The binder covers a strand of the target rich in valine and isoleucine, along with nearby tryptophans and a loop bearing an arginine. The target is a bacterial lipocalin-like domain-containing protein, and the binder is a 68-residue minibinder. All structures and binding effects here are computed, not measured.

Target: MTHKLFILFCLFTLACTTTPEERPAIEGTWSLDAFSWSGPDTVIVVEPAQPGIFIFDEAGYSIQWSPIREPRTPFGNLSQPTDEEIIAGFRSVIFNAGNVSYTDSTLNTTARIAKVPGFEGGQQFYEYSISDEDVLTLSMVDETYPNGDKPDWAGKWVTTYTLKRLE

Starting binder, the initial working design: GLRELAELIMKLFADQAPLNVYVPDSKVDRLQELLRELVAEQGVDADVNIYEKDGTRWVKIRHKDAPN

The two are predicted to dock like this:
């Protein structure tokens, strides 16, 4: 063993210490472009999607999107909607936010607040990849209710989101 | 089955989003037929067409006045 080999190794480590601080690629703000539902031999695609924002950070996550094709119908009076308008408004948006953990290819959430009353404490399980062009493909592959039960679609349908980085 | 899929598609379509539906090629023509029957039965003002690109066929359902 020679001191020359040790010196060369130390130079490589010095170069590494000048590398900018790494942030996990999944962290940041993502804009929804499209989504799909996939079954065994069927894919149903919505493209373009209505605007949606997905945010992932070490401190938590926030997901807001709309499953409908057209812009949401405004309330006639924003502060005094009719019952019919409230029901339509509720059905036109999906959201949840809370705690998140992730690896290089998986992402798991625990909701602290959600659209559906009673889903708080529920978990959603995702697989993801990010392209060289900062396109996020995020697939919800499983979900558990707070009591540990699963929805009827679990194991049968996968929802996949296609998103582009905003920040 | 395929009829159940067509009925699911009509429920999803009720939110007025255009839907692109990819199924095995052998089912494409029958799916279009079933969706057109349901559109007529339900009185929905929609088109159900088969599209093809790069050797792949799929069924699209959209409202007749939709931009795409």
């Amino acid at each position: 063993m020679t001191h020359k080999l040790f010196i060369l190794f130390c130079l490589f480590t010095l170069a590494c210490t000048t590398t900018p601080e790494e942030r996990p690629a999944i962290e940041g703000t993502w804009s929804l472009d499209a989504f799909s539902w996939s079954g065994p031999d069927t894919v149903i695609v919505v493209e373009p999607a209505q605007p949606g924002i997905f945010i992932f950070d070490e401190a938590g996550y926030s997901i807001q999107w709309s499953p409908i094709r057209e812009p949401r119908t405004p309330f006639g009076n924003l502060s005094q909607p009719t019952d019919e308008e409230i029901i339509a408004g509720f059905r036109s948006v999906i959201f949840n936010a809370g705690n998140v953990s992730y690896t290089d290819s998986t992402l798991n959430t625990t909701a602290r607040i959600a659209k559906v009353p009673g889903f708080e404490g529920g978990q959603q399980f995702y697989e993801y990849s990010i392209s060289d062009e900062d396109v996020l493909t995020l697939s919800m592959v499983d979900e558990t209710y707070p009591n540990g039960d699963k929805p009827d679609w679990a194991g049968k349908w996968v929802t996949t989101y296609t998103l582009k980085r905003l920040e | 089955g395929l009829r159940e899929l067509a009925e699911l598609i009509m429920k999803l379509f009720a939110d007025q989003a255009p839907l692109n539906v990819y199924v095995p090629d052998s089912k494409v023509d029958r799916l279009q037929e079933l969706l057109r029957e349901l559109v007529a039965e339900q009185g929905v003002d929609a088109d159900v067409n088969i599209y093809e690109k790069d050797g792949t066929r799929w069924v699209k359902i959209r409202h007749k006045d939709a931009p795409n």

Substitutions are always in the binder, and each trial is compared with the working design, the best so far.

Trial 1. Binder Asn20 pairs its backbone with target Val45, while Val23 and Pro24 rest on target Thr42 and Asp41. What does Asn20→Ile + Val23→Glu + Pro24→Ala do?

Result: The set is predicted to be very harmful, with no reliable binding pose. Glu23 may be repelled by target Asp41, but no substitution is isolated.

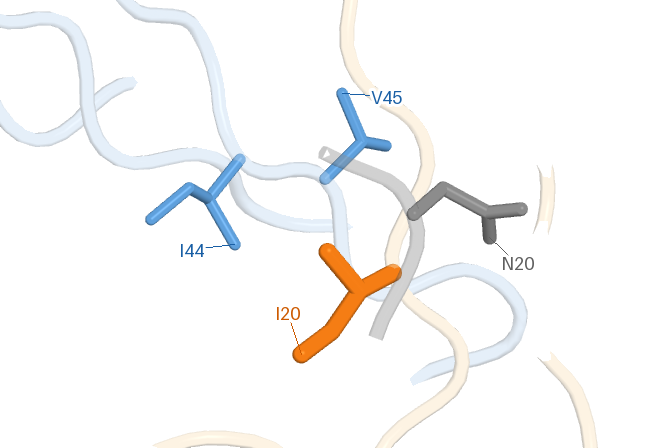
Asn20→Ile beside target Ile44 and Val45, with the old side chain gray, the new one orange and target residues blue. Each close-up shows one of several predicted models, with close polar atoms joined by dashes; a bond that most other predictions lack is treated as absent in the text.

Trial 2. Binder loop residue Ala17 lies against target Arg69. How does Ala17→Asn fare?

Result: It is predicted to be harmless, with no real gain, and is not kept. Asn17 still touches Arg69 while contacts elsewhere shuffle, suggesting room for a small polar side chain.

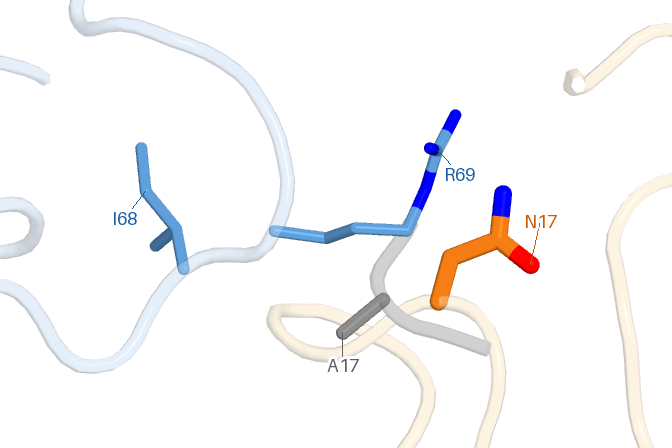
Ala17→Asn near target Ile68 and Arg69.

Trial 3. Binder Tyr22 pairs its backbone with target Val43 and covers Val43 and Val45. What follows from Tyr22→Trp?

Result: This substitution is predicted to be severely harmful, leaving no dependable pose. The larger ring may fit poorly in this design's surroundings.

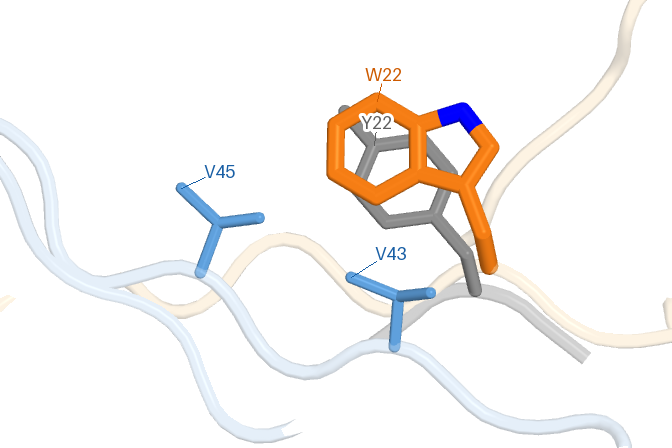
Tyr22→Trp with target Val43 and Val45.

Trial 4. Binder Gln16 grazes target Arg69, and Val23 and Pro24 meet target Thr42 and Asp41. What about Gln16→Arg + Val23→Phe + Pro24→Val?

Result: Together they are predicted to be very harmful, and no convincing complex forms. Repulsion from Arg69 or a disturbed binder loop could be responsible.

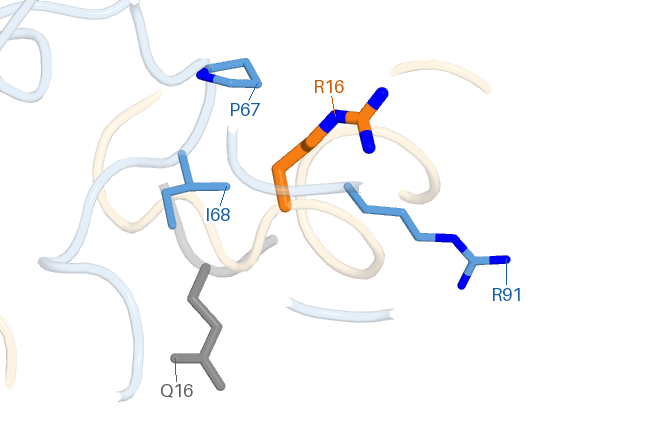
Gln16→Arg overlaid on the earlier pose, with target Pro67, Ile68 and Arg91.

Trial 5. Binder Ile9 brushes target Ile44, Val23 touches target Thr42, and Lys27 forms a salt bridge with target Asp41. How does Ile9→Pro + Val23→Phe + Lys27→Arg compare?

Result: The combination is predicted to be highly harmful, and its placement is uncertain. Arginine preserves the charge, so likelier suspects are proline breaking the first helix and phenylalanine crowding the loop.

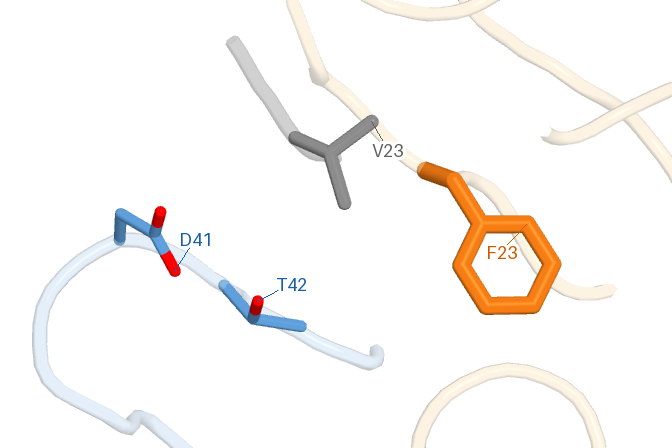
Val23→Phe overlaid on the earlier pose, with target Asp41 and Thr42.

Trial 6. Binder Asn20 hydrogen-bonds backbone to backbone with target Val45, while Asp25, in the second helix, has no lasting target contact. What does Asn20→Ser + Asp25→Glu bring?

Result: The pair is predicted to be helpful and joins the working design. Ser20 keeps the backbone bond, Glu25 stays off the target, and binder Leu8 loses contact with target Trp157. These contacts do not explain the gain.

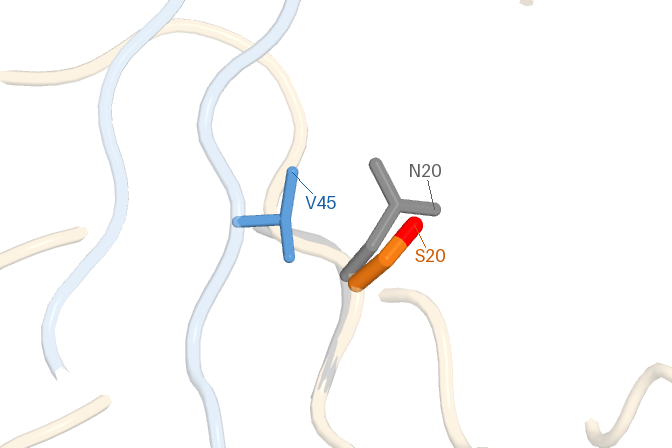
Asn20→Ser beside target Val45.

Trial 7. Binder Ala17 now only skims target Val46, Pro48, Ile68 and Arg69, and Val21 sits on target Ile44. What is the effect of Ala17→Gly + Val21→Ile?

Result: These substitutions are predicted to be harmless but no advance, so neither is kept. Gly17 grazes Arg69 and Ile21 stays on Ile44, while binder Leu8 and Pro18 settle against target Trp157 and Arg69. Isoleucine, branched and hydrophobic like valine, probably does the same job.

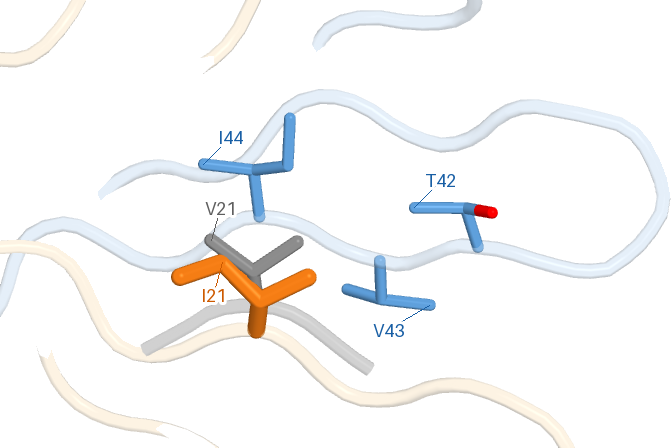
Val21→Ile with target Thr42, Val43 and Ile44.

Trial 8. Binder Ala17 lightly contacts target Arg69 and its neighbours, and Tyr22 lies along target Val43. What happens with Ala17→Glu + Tyr22→Ile?

Result: The pair is predicted to be very harmful. Glu17 touches Arg69 without a salt bridge, and binder His63 loses its hydrogen bond and packing there. Ile22 keeps its hold on Val43 but misses Val45. Lost aromatic coverage or rearrangement around Arg69 may be the cost.

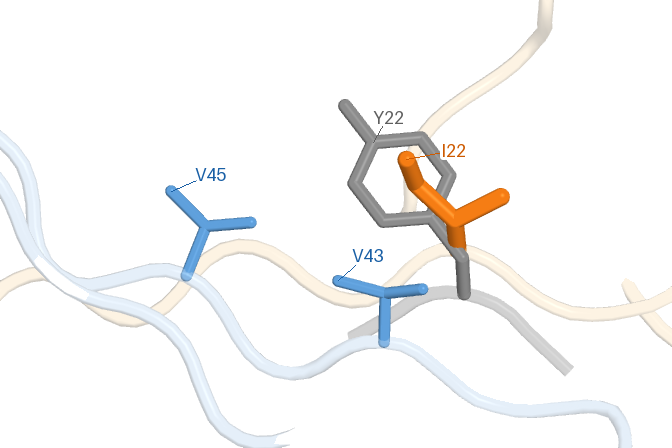
Tyr22→Ile with target Val43 and Val45.

Trial 9. Binder Pro24 rests on target Asp41, and His63, in the third strand, lies against and hydrogen-bonds to target Arg69. Where does Pro24→His + His63→Gln lead?

Result: It is predicted to be strongly harmful. Neither new residue holds a contact, and the binder shifts, losing the backbone bond from Asp15 to target Arg69 and Val23's contact with target Thr42. Loosening both ends of the interface together is a plausible cause.

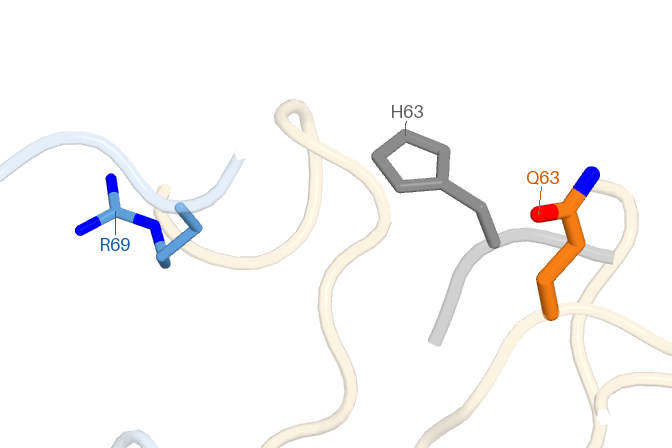
His63→Gln near target Arg69.

Trial 10. Binder Ala17 grazes target Arg69, His63 bonds to it, and Tyr22 covers target Val43 and Val45. What comes of Ala17→Asn + Tyr22→Trp + His63→Arg?

Result: The set is predicted to be helpful and is carried forward. Asn17 makes a hydrogen bond with Arg69 involving backbone, while Arg63 has no stable contact. Trp22 retains the backbone pairing and spreads over target Asp41, Thr42 and Val43. Binder Trp58 reaches target Val45 and Leu8 regains target Trp157, though Val23 eases off Thr42. Since Trp22 alone was very harmful in the starting design, its value appears to depend on the other substitutions present.

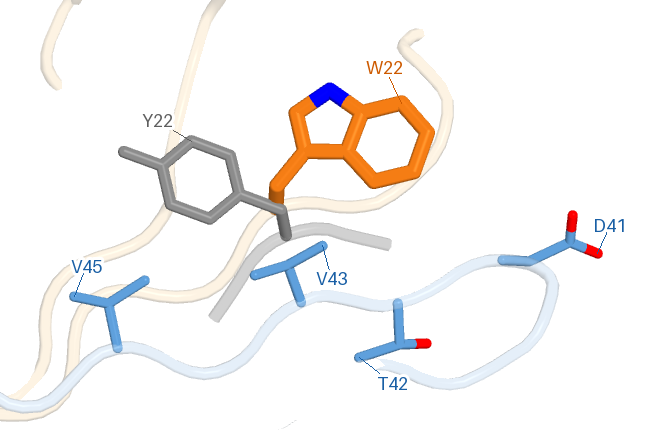
Tyr22→Trp with target Asp41, Thr42, Val43 and Val45.

Trial 11. In the binder's first helix, Leu5 touches target Thr42 and Leu8 touches target Trp157; strand residue Lys53 brushes target Glu47. How does Leu5→Phe + Leu8→Ala + Lys53→Glu perform?

Result: The trio is predicted to be very harmful, yielding no trustworthy pose. Reshaping the helix's hydrophobic face or placing an acid near Glu47 could each contribute.

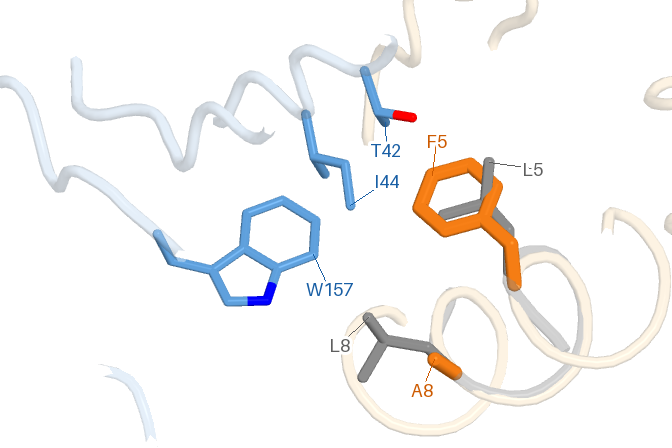
Leu5→Phe + Leu8→Ala overlaid on the earlier pose, with target Thr42, Ile44 and Trp157.

Trial 12. Binder Val23 now just skims target Asp41 and Thr42, Lys53 grazes target Glu47, and loop residue Pro67 has no regular contact. What does Val23→Ala + Lys53→His + Pro67→Ile do?

Result: It is predicted to be severely harmful, with no credible docking. Such faint contacts do not explain this, though Val23 might support the binder's own fold.

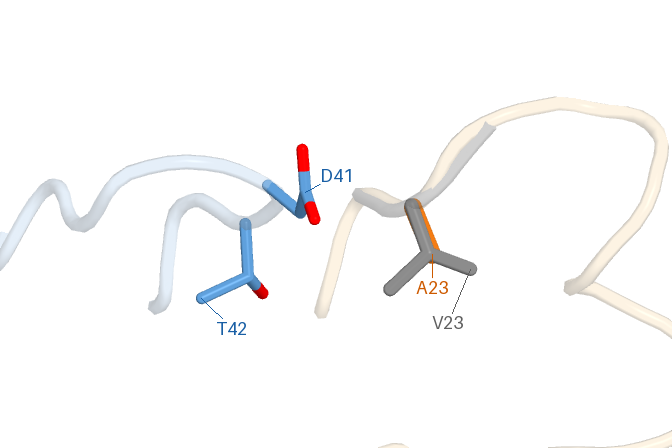
Val23→Ala near target Asp41 and Thr42.

Trial 13. Binder Leu5 meets target Thr42, and Leu19, in the pairing strand, lies on target Ile44. What about Leu5→Arg + Leu19→Pro?

Result: These are predicted to be very harmful, and the binder finds no reliable position. Arginine brings charge to a hydrophobic face and proline tends to disrupt strands, so either may be responsible.

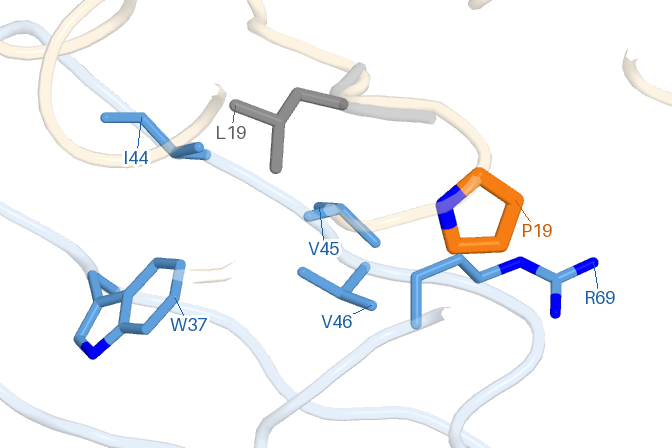
Leu19→Pro overlaid on the earlier pose, with target Trp37, Ile44, Val45, Val46 and Arg69.

Trial 14. Binder Asn17 bonds with target Arg69, Ser20 pairs with target Val45, and Val21 contacts target Ile44. How does Asn17→Ser + Ser20→Ala + Val21→Arg turn out?

Result: The combination is predicted to be highly harmful, with no well-defined complex. A long, charged side chain against hydrophobic Ile44 is the likeliest cause, though it was not tried alone.

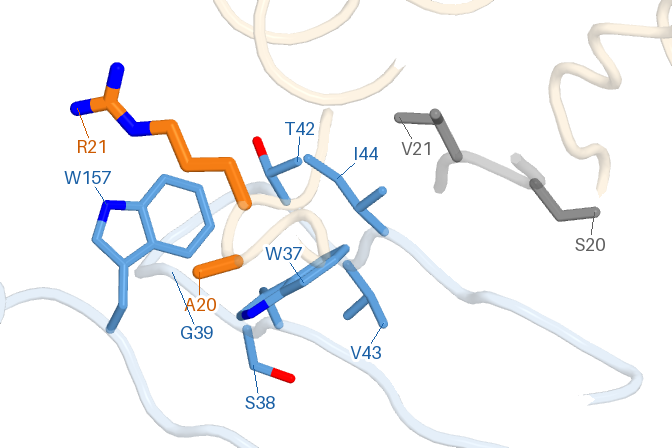
Ser20→Ala + Val21→Arg overlaid on the earlier pose, with target Trp37, Thr42, Ile44 and Trp157.

Trial 15. Binder Pro18, at the start of the pairing strand, lightly touches target Val45, Val46, Glu47 and Arg69. What is the effect of Pro18→Ala?

Result: This substitution is predicted to be helpful and enters the working design. Ala18 merely brushes Val45 and Val46, but binder Asn17 gains a hydrogen bond to the backbone of target Arg69. Removing proline's rigid ring may let its neighbour settle into place.

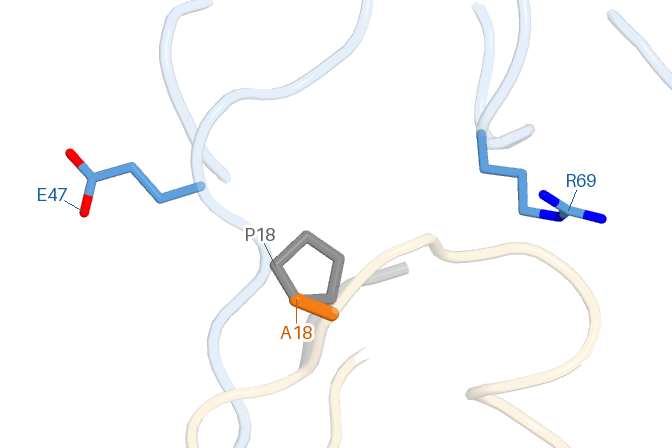
Pro18→Ala near target Glu47 and Arg69.

Trial 16. Binder Leu8 leans on target Trp157, and Leu19 on target Ile44. What follows from Leu8→Ala + Leu19→Tyr?

Result: The pair is predicted to be very harmful, giving no dependable pose. Tyrosine may crowd Ile44, and alanine may leave a gap. Trial 6 improved despite losing the Trp157 contact, so that loss alone is a weak explanation.

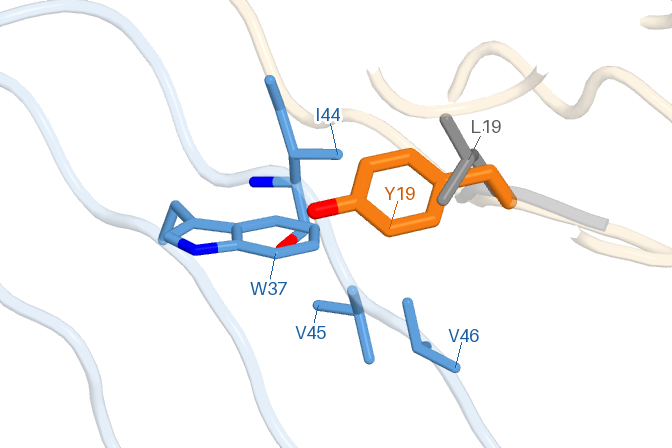
Leu19→Tyr overlaid on the earlier pose, with target Trp37, Ile44, Val45 and Val46.

The best design comes from trial 15 and carries Ala17→Asn + Pro18→Ala + Asn20→Ser + Tyr22→Trp + Asp25→Glu + His63→Arg. It is predicted to be a large improvement on the start, with a confidently modelled interface.

Final binder: GLRELAELIMKLFADQNALSVWVPESKVDRLQELLRELVAEQGVDADVNIYEKDGTRWVKIRRKDAPN

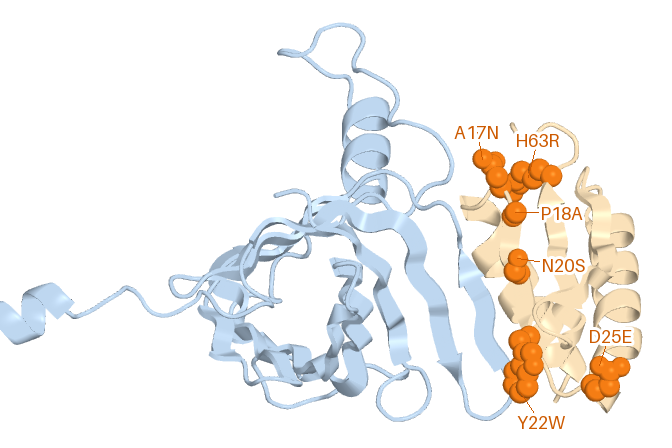
The final complex, with the target pale blue, the binder pale orange and side chains differing from the start as orange spheres.

The predictions favor a binder that pairs with the target's strand, with backbone bonds from binder positions 20 and 22 to target Val45 and Val43. Aliphatic side chains carry much of the packing: Leu12, Leu19 and Val21 (or isoleucine) on target Ile44, Leu12 also on Trp37, Leu5 on Thr42 and Leu8 on Trp157. Position 22 appears to suit an aromatic ring, with tryptophan favored only alongside other substitutions, and binder Trp58 covers target Val45.

At one end, binder Pro24 rests on target Asp41. At the other, Asp15 and Asn17 bond to the backbone of target Arg69, and position 18 does better with alanine than proline. Binder Arg63 ends up against Arg69 despite their like charges, so it is not clearly an asset.

The predictions argue against new prolines in the first helix or pairing strand, charge or extra bulk on the hydrophobic face, shrinking Leu8, and replacing Val23 or Pro24. These cautions all come from combined substitutions, so each remains an inference.